The target is an AsnC family transcriptional regulator from Paracoccaceae.

Target sequence: MNCVFVQFRCTPGKTYEVATAIYDREIVSELFSTSGDWDLIAKIYIPSDADVGHYLSEKLFDIPDIVRTLTTMTFKAF

Starting nanobody, numbered sequentially along the chain: QVQLQESGGGLVQPGGSLRLSCSASGSVSSDMIFGWYRQALGKQRELVANILSSGRAKYIDSVKGRFTISRDNAKNMVYLQMNSLKPEDTAVYFCNADWGFAAVTEDDEDYWGQGTQVTVSS

The structures and binding effects described here come from computational prediction, so they are plausible estimates and not measurements.

What happens when the nanobody's CDR3 receives Phe101Gln + Val104Tyr? Predicted binding is greatly reduced, and the starting design remains the running best. Phe101 rests against target Leu56, Ser57, Leu60 and Thr69, while Val104 only grazes the target. Polar glutamine may suit that partly hydrophobic patch poorly, but the variant cannot be placed reliably, and either mutation could be responsible.

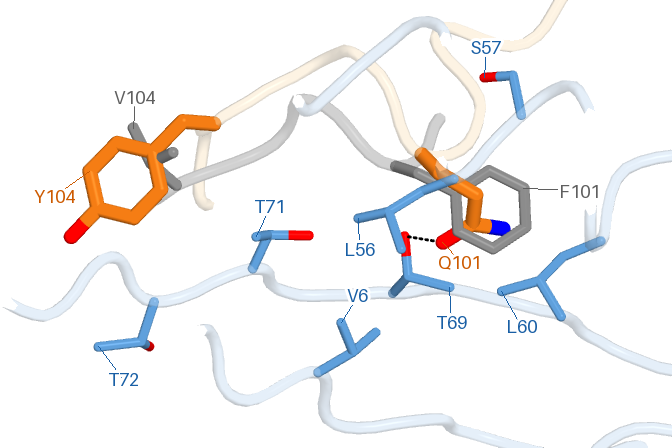
Phe101Gln + Val104Tyr near target Leu56, Leu60 and Thr71, with old side chains gray, new ones orange and target residues blue. Each close-up shows one of several predicted models, with close polar atoms joined by dashes; the discussion ignores those that don't recur across predictions.

How does CDR2 respond to Leu52Met + Arg56Phe? This variant is predicted to bind more weakly. Leu52 lies against target Ser57, Glu58 and Phe61, and Arg56 forms salt bridges with target Glu58 and Asp62. Phenylalanine cannot pair with those charges, a possible explanation, although no dependable model of the complex emerges.

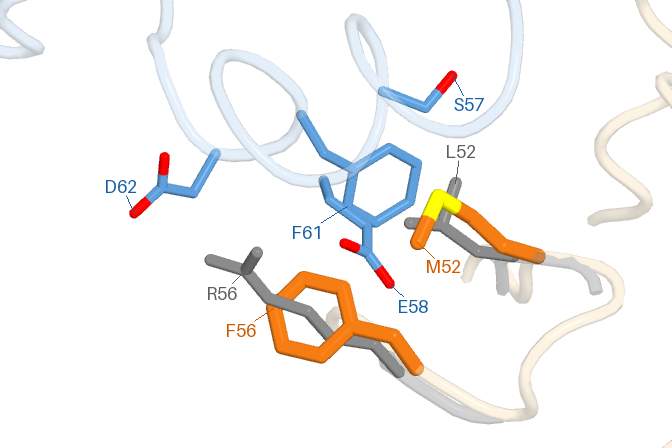
Leu52Met + Arg56Phe beside target Ser57, Glu58, Phe61 and Asp62.

What about Phe101Val + Glu106Lys in CDR3? Predicted affinity decreases sharply, and the binding position becomes uncertain. Valine is hydrophobic but may be too short to fill the space of the Phe101 ring. The charge reversal at nanobody position 106, which lightly brushes target Trp38 and Leu70, could also contribute.

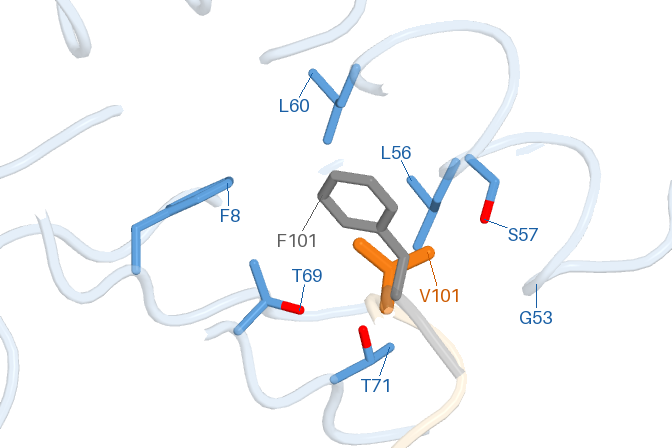
Phe101Val facing target Leu56, Leu60 and Thr69.

Is there room in the same loop for Ala103Leu? The mutation is predicted to be damaging. Ala103 makes a backbone-to-backbone hydrogen bond with Thr71 on a target strand. Such pairing needs a close approach, which a bulkier side chain might obstruct, though the variant gives no trustworthy structure to check.

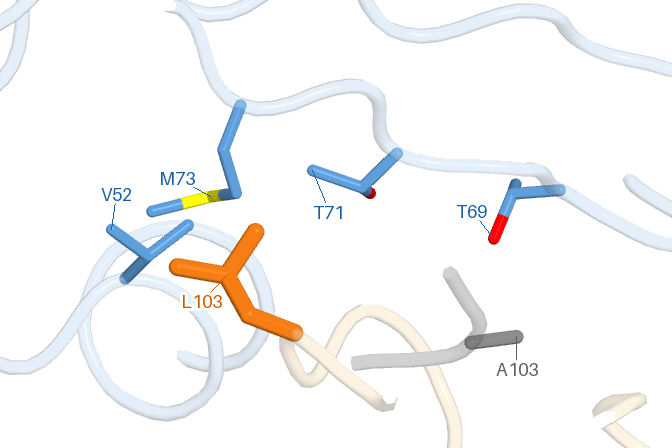
Ala103Leu, overlaid on the earlier design's pose, near target Thr69, Thr71 and Met73.

What does Ser30Asp + Asp31His do in CDR1? The nanobody is predicted to bind more tightly, and this becomes the running best. Its Asp31 hydrogen-bonded to target His54 but sat near the like charge of target Asp51. His31 instead hydrogen-bonds to Asp51 and nestles against it, Gly53 and His54. The new Asp30 keeps one of serine's two hydrogen bonds to His54. Relief of charge repulsion probably helps, though the two mutations are not separated.

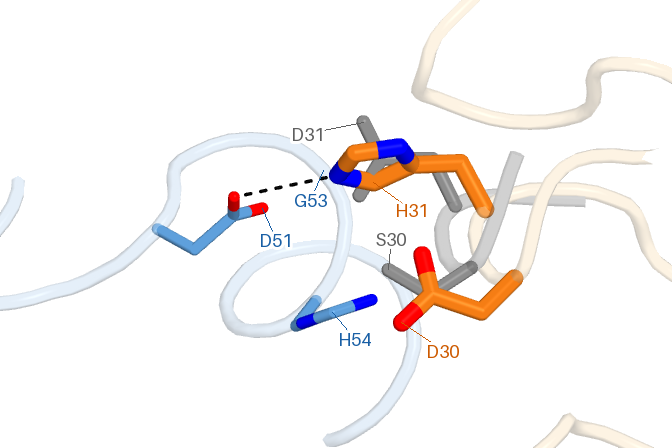
Ser30Asp + Asp31His beside target Asp51, Gly53 and His54.

How does that design fare with Lys58Ser + Gly100Asp, in CDR2 and CDR3? Predicted binding falls steeply, with no convincing arrangement of the two proteins. Lys58 lies along target Phe61 and hydrogen-bonds to its backbone, a reach serine probably lacks. Gly100 bonds through its backbone to target Thr69, where an added charged side chain may be hard to accommodate.

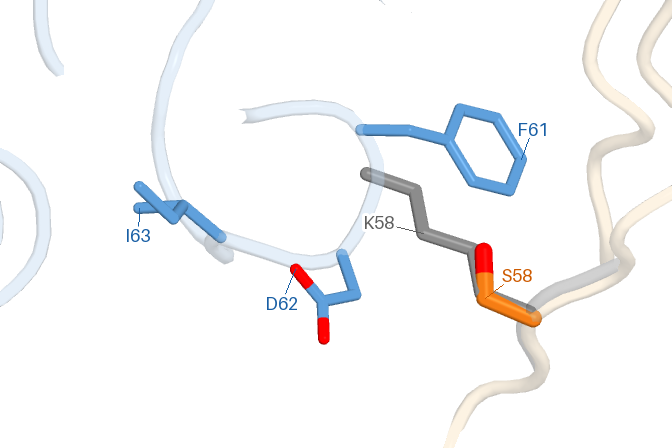
Lys58Ser, overlaid on the earlier design's pose, near target Phe61, Asp62 and Ile63.

What follows from Leu52Asp + Ser53Phe in CDR2? Predicted affinity increases, and both mutations are carried forward. Asp52 still touches target Phe61 and adds a hydrogen bond to target Ser57, while the nanobody's Phe53 finds no steady partner. Its Lys58 gains a bond to the backbone of target Ile63, and Phe101 reaches Phe61. Meanwhile, Ser54 and Arg56 lose their polar contacts with target Glu58, which suggests these are dispensable.

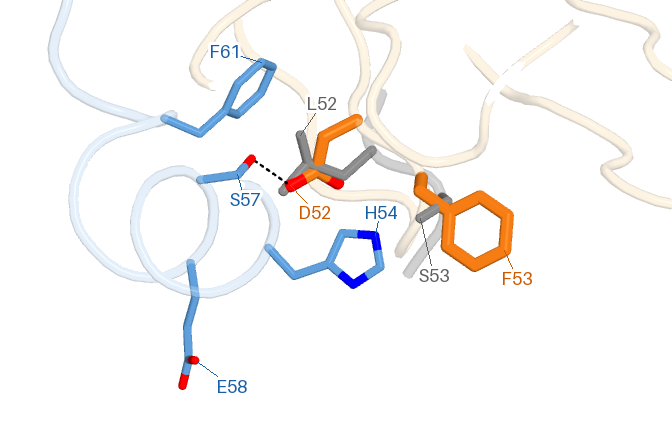
Leu52Asp + Ser53Phe near target His54, Ser57, Glu58 and Phe61.

Can CDR2 and CDR3 take Arg56Tyr + Phe101Glu? The pair is predicted to be severely damaging, and no reliable complex results. Arg56 now leans on target Glu58 and Phe61. Glutamate at nanobody position 101 would bring a charge up to target Leu56 and Leu60, which is likely costly, but the tyrosine's share is unknown.

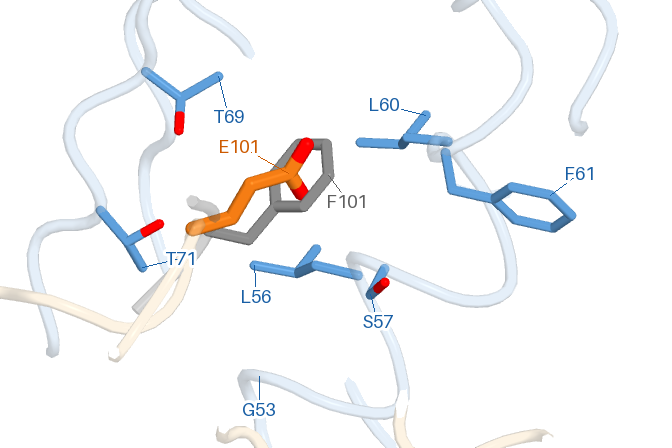
Phe101Glu facing target Leu56, Leu60 and Phe61.

What if this step enlarges a residue in each of those loops, with Ile51Phe + Asp108Trp? Predicted binding is much reduced, and the nanobody has no well-defined placement. Its Ile51 scarcely meets target Phe61, and Asp108 bonds to target Arg68 through its backbone. These contacts explain little; the large rings might disturb the nanobody's own shape.

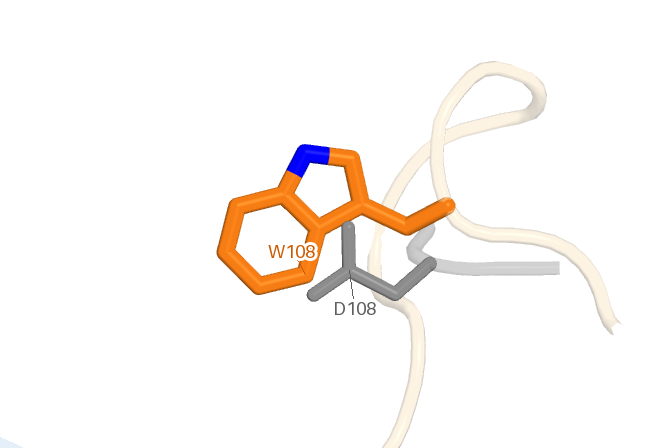
Asp108Trp, overlaid on the earlier design's pose, with no target residue close enough to draw.

How do the polar replacements Ile33Ser + Ile51Asn behave in CDR1 and CDR2? The variant is predicted to bind far more weakly. Ile33 presses on target Phe61, and serine offers that ring little hydrophobic surface. Ile51 may mainly support the nanobody's fold. Without a credible bound structure, both explanations remain tentative.

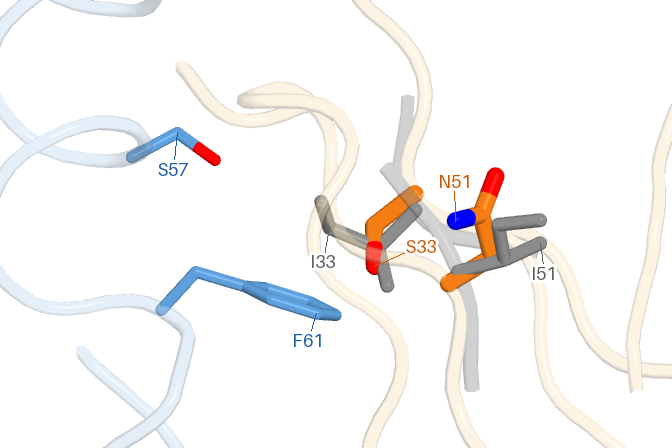
Ile33Ser + Ile51Asn, overlaid on the earlier design's pose, near target Ser57 and Phe61.

And Ile33Leu + Phe101Trp, which both stay hydrophobic? Predicted affinity drops heavily, leaving the binding mode unresolved. Both original residues touch target Phe61. Tryptophan may be too large for the site of Phe101, or leucine's different branching may fit less well, so hydrophobicity alone seems insufficient.

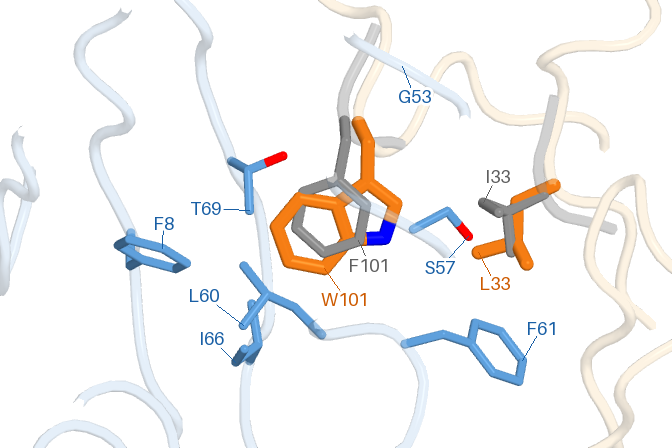
Ile33Leu + Phe101Trp near target Ser57, Leu60, Phe61 and Thr69.

What is the effect of Asp110Phe, late in CDR3? Predicted binding is reduced. Asp110 forms a salt bridge with target Arg68, whereas phenylalanine merely lies against the arginine. Since this mutation stands alone, it suggests that the charge pair is worth more here than the added packing.

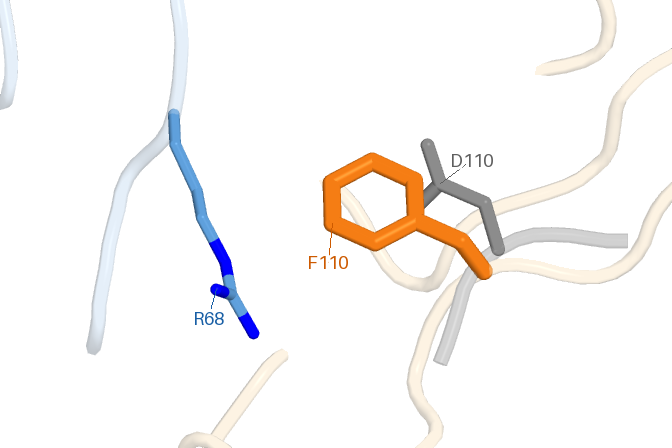
Asp110Phe beside target Arg68.

Where does His31Tyr + Thr105Asn, in CDR1 and CDR3, lead? It is predicted to be strongly damaging. Tyr31 keeps the hydrogen bond to target Asp51 but loses touch with target Gly53, and nanobody position 105 remains peripheral. Elsewhere, the Lys58 bond to target Ile63 and the Phe101 contact with target Phe61 disappear as other contacts form. Histidine may fit more snugly, but these shifts hardly account for so large a loss.

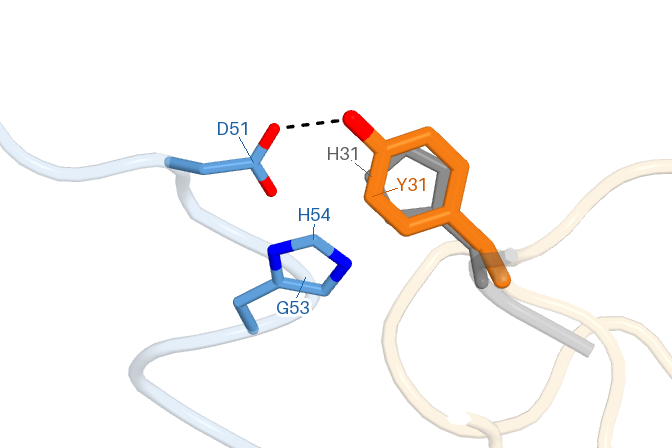
His31Tyr beside target Asp51, Gly53 and His54.

What does Phe101His do on its own? The nanobody is predicted to bind much more weakly and cannot be positioned with confidence. Histidine retains a ring but is smaller and more polar. This isolates position 101 and, with the paired glutamine, valine, glutamate and tryptophan variants, suggests that the patch around target Leu56 and Leu60 selects for both shape and hydrophobicity.

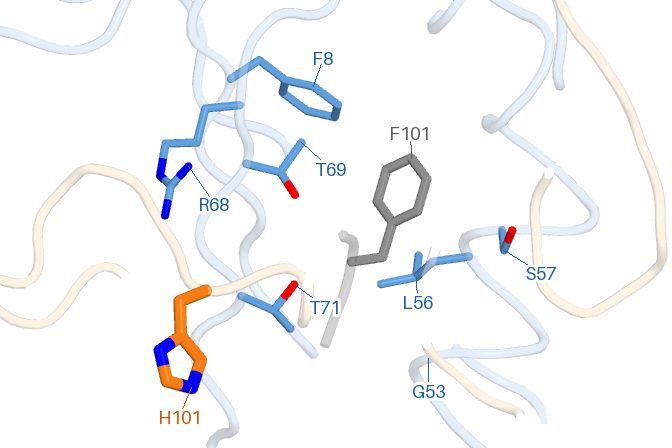
Phe101His, overlaid on the earlier design's pose, near target Leu56, Ser57 and Thr69.

How do two new rings, Ile33Phe + Glu109Tyr, fare in CDR1 and CDR3? Predicted binding is improved, giving a new running best. Phe33 covers target Ser57 as well as Phe61. Glu109 had no lasting contact, but Tyr109 lies against target Arg68 and Thr69 and hydrogen-bonds to the Thr69 backbone. The nanobody's Phe53 also settles onto target His54 and Ser57. These additions presumably outweigh lost contacts from its Asp30, Asn50 and Lys58, though neither mutation can take sole credit.

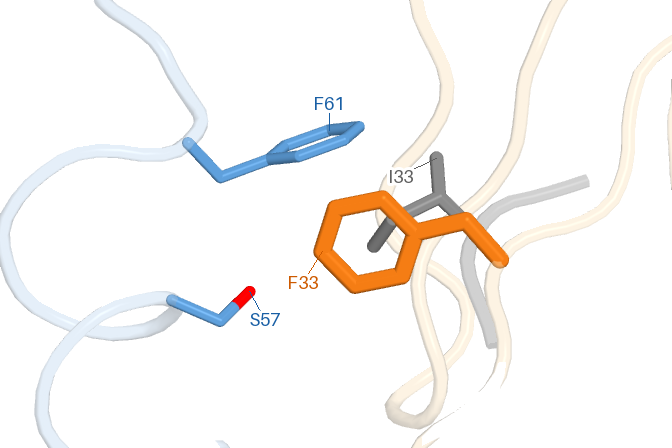
Ile33Phe beside target Ser57 and Phe61.

What comes of Asp30Trp + Ala57Asp in CDR1 and CDR2? Predicted affinity decreases greatly. Trp30 rests on target His54, which Asp30 now only skims, and nanobody position 57 stays marginal. However, its His31 loses packing against target Asp51, and Arg56 loses hydrogen bonds to the target backbone. The bulky ring may unsettle its neighbour, or the new charge may disturb CDR2.

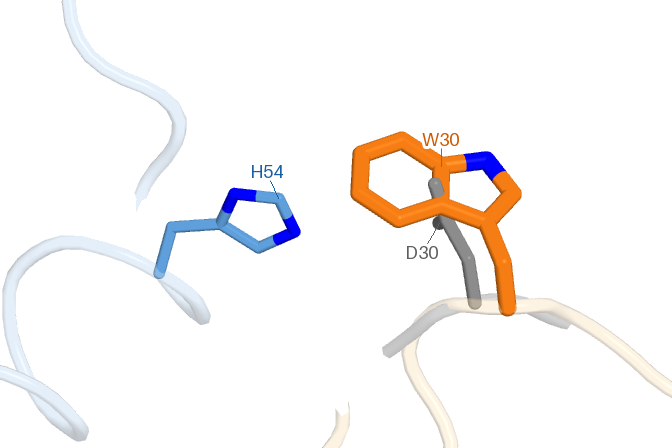
Asp30Trp beside target His54.

How does a more hydrophobic CDR2, with Asn50Leu + Arg56Phe, perform? It is predicted to bind far more weakly. Both new side chains contact target Phe61, but Phe56 gives up arginine's packing on target Glu58 and its bonds to the backbone of Ser57 and Glu58. In CDR3, Glu106 loses salt bridges to target Arg9 and Arg68, and Tyr109 loses its hydrogen bond. The new packing apparently cannot repay these polar losses.

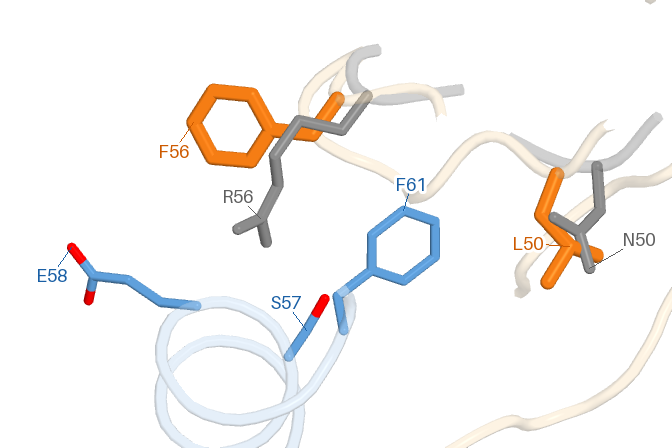
Asn50Leu + Arg56Phe near target Ser57, Glu58 and Phe61.

What happens when Phe53Gly removes a CDR2 side chain altogether? The mutation is predicted to be advantageous and is kept. The ring's contacts with target His54 and Ser57 vanish, as do the Arg56 bonds to the target backbone. In return, the nanobody's Asp30 regains its hydrogen bond to target His54, and Gly100 its bond to target Thr69. Less bulk or more flexibility may let the loops seat better.

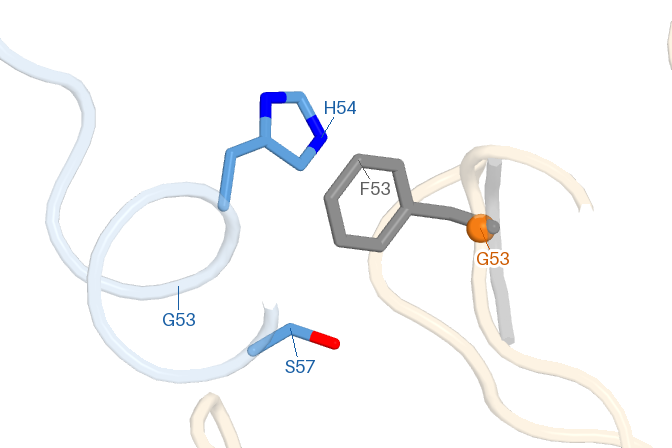
Phe53Gly near target Gly53, His54 and Ser57.

This design is the best overall and is predicted, in a confidently modelled complex, to bind far more tightly than the start. It carries Ser30Asp + Asp31His + Ile33Phe + Leu52Asp + Ser53Gly + Glu109Tyr.

Final sequence: QVQLQESGGGLVQPGGSLRLSCSASGSVSDHMFFGWYRQALGKQRELVANIDGSGRAKYIDSVKGRFTISRDNAKNMVYLQMNSLKPEDTAVYFCNADWGFAAVTEDDYDYWGQGTQVTVSS

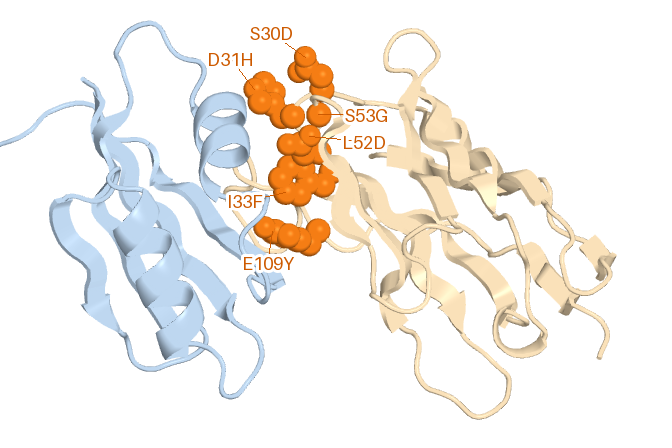
The whole final complex, with the target pale blue, the nanobody pale orange and side chains that differ from the start as orange spheres.

The predictions favor a binder that sets Phe101 against the target's helical Leu56, Ser57 and Leu60, and surrounds target Phe61 with Phe33, Asp52 and the long side chains of Arg56 and Lys58. They favor small binder residues at 100 and 103, whose backbones bond to the target strand at Thr69 and Thr71, with Tyr109 alongside. At the edges, they favor complementary polar groups: binder His31 for target Asp51, Asp30 for His54, Asp52 for Ser57, and Glu106 and Asp110 for the patch formed by Arg9 and Arg68.

The clearest predicted penalties come from replacing the binder's Phe101, enlarging Ala103 or trading the charge of Asp110 for a ring, and position 53 does better as glycine than as phenylalanine. Evidence from paired mutations also argues, less firmly, against an acid facing target Asp51, aromatic replacements for binder Arg56 and changes to its Ile51.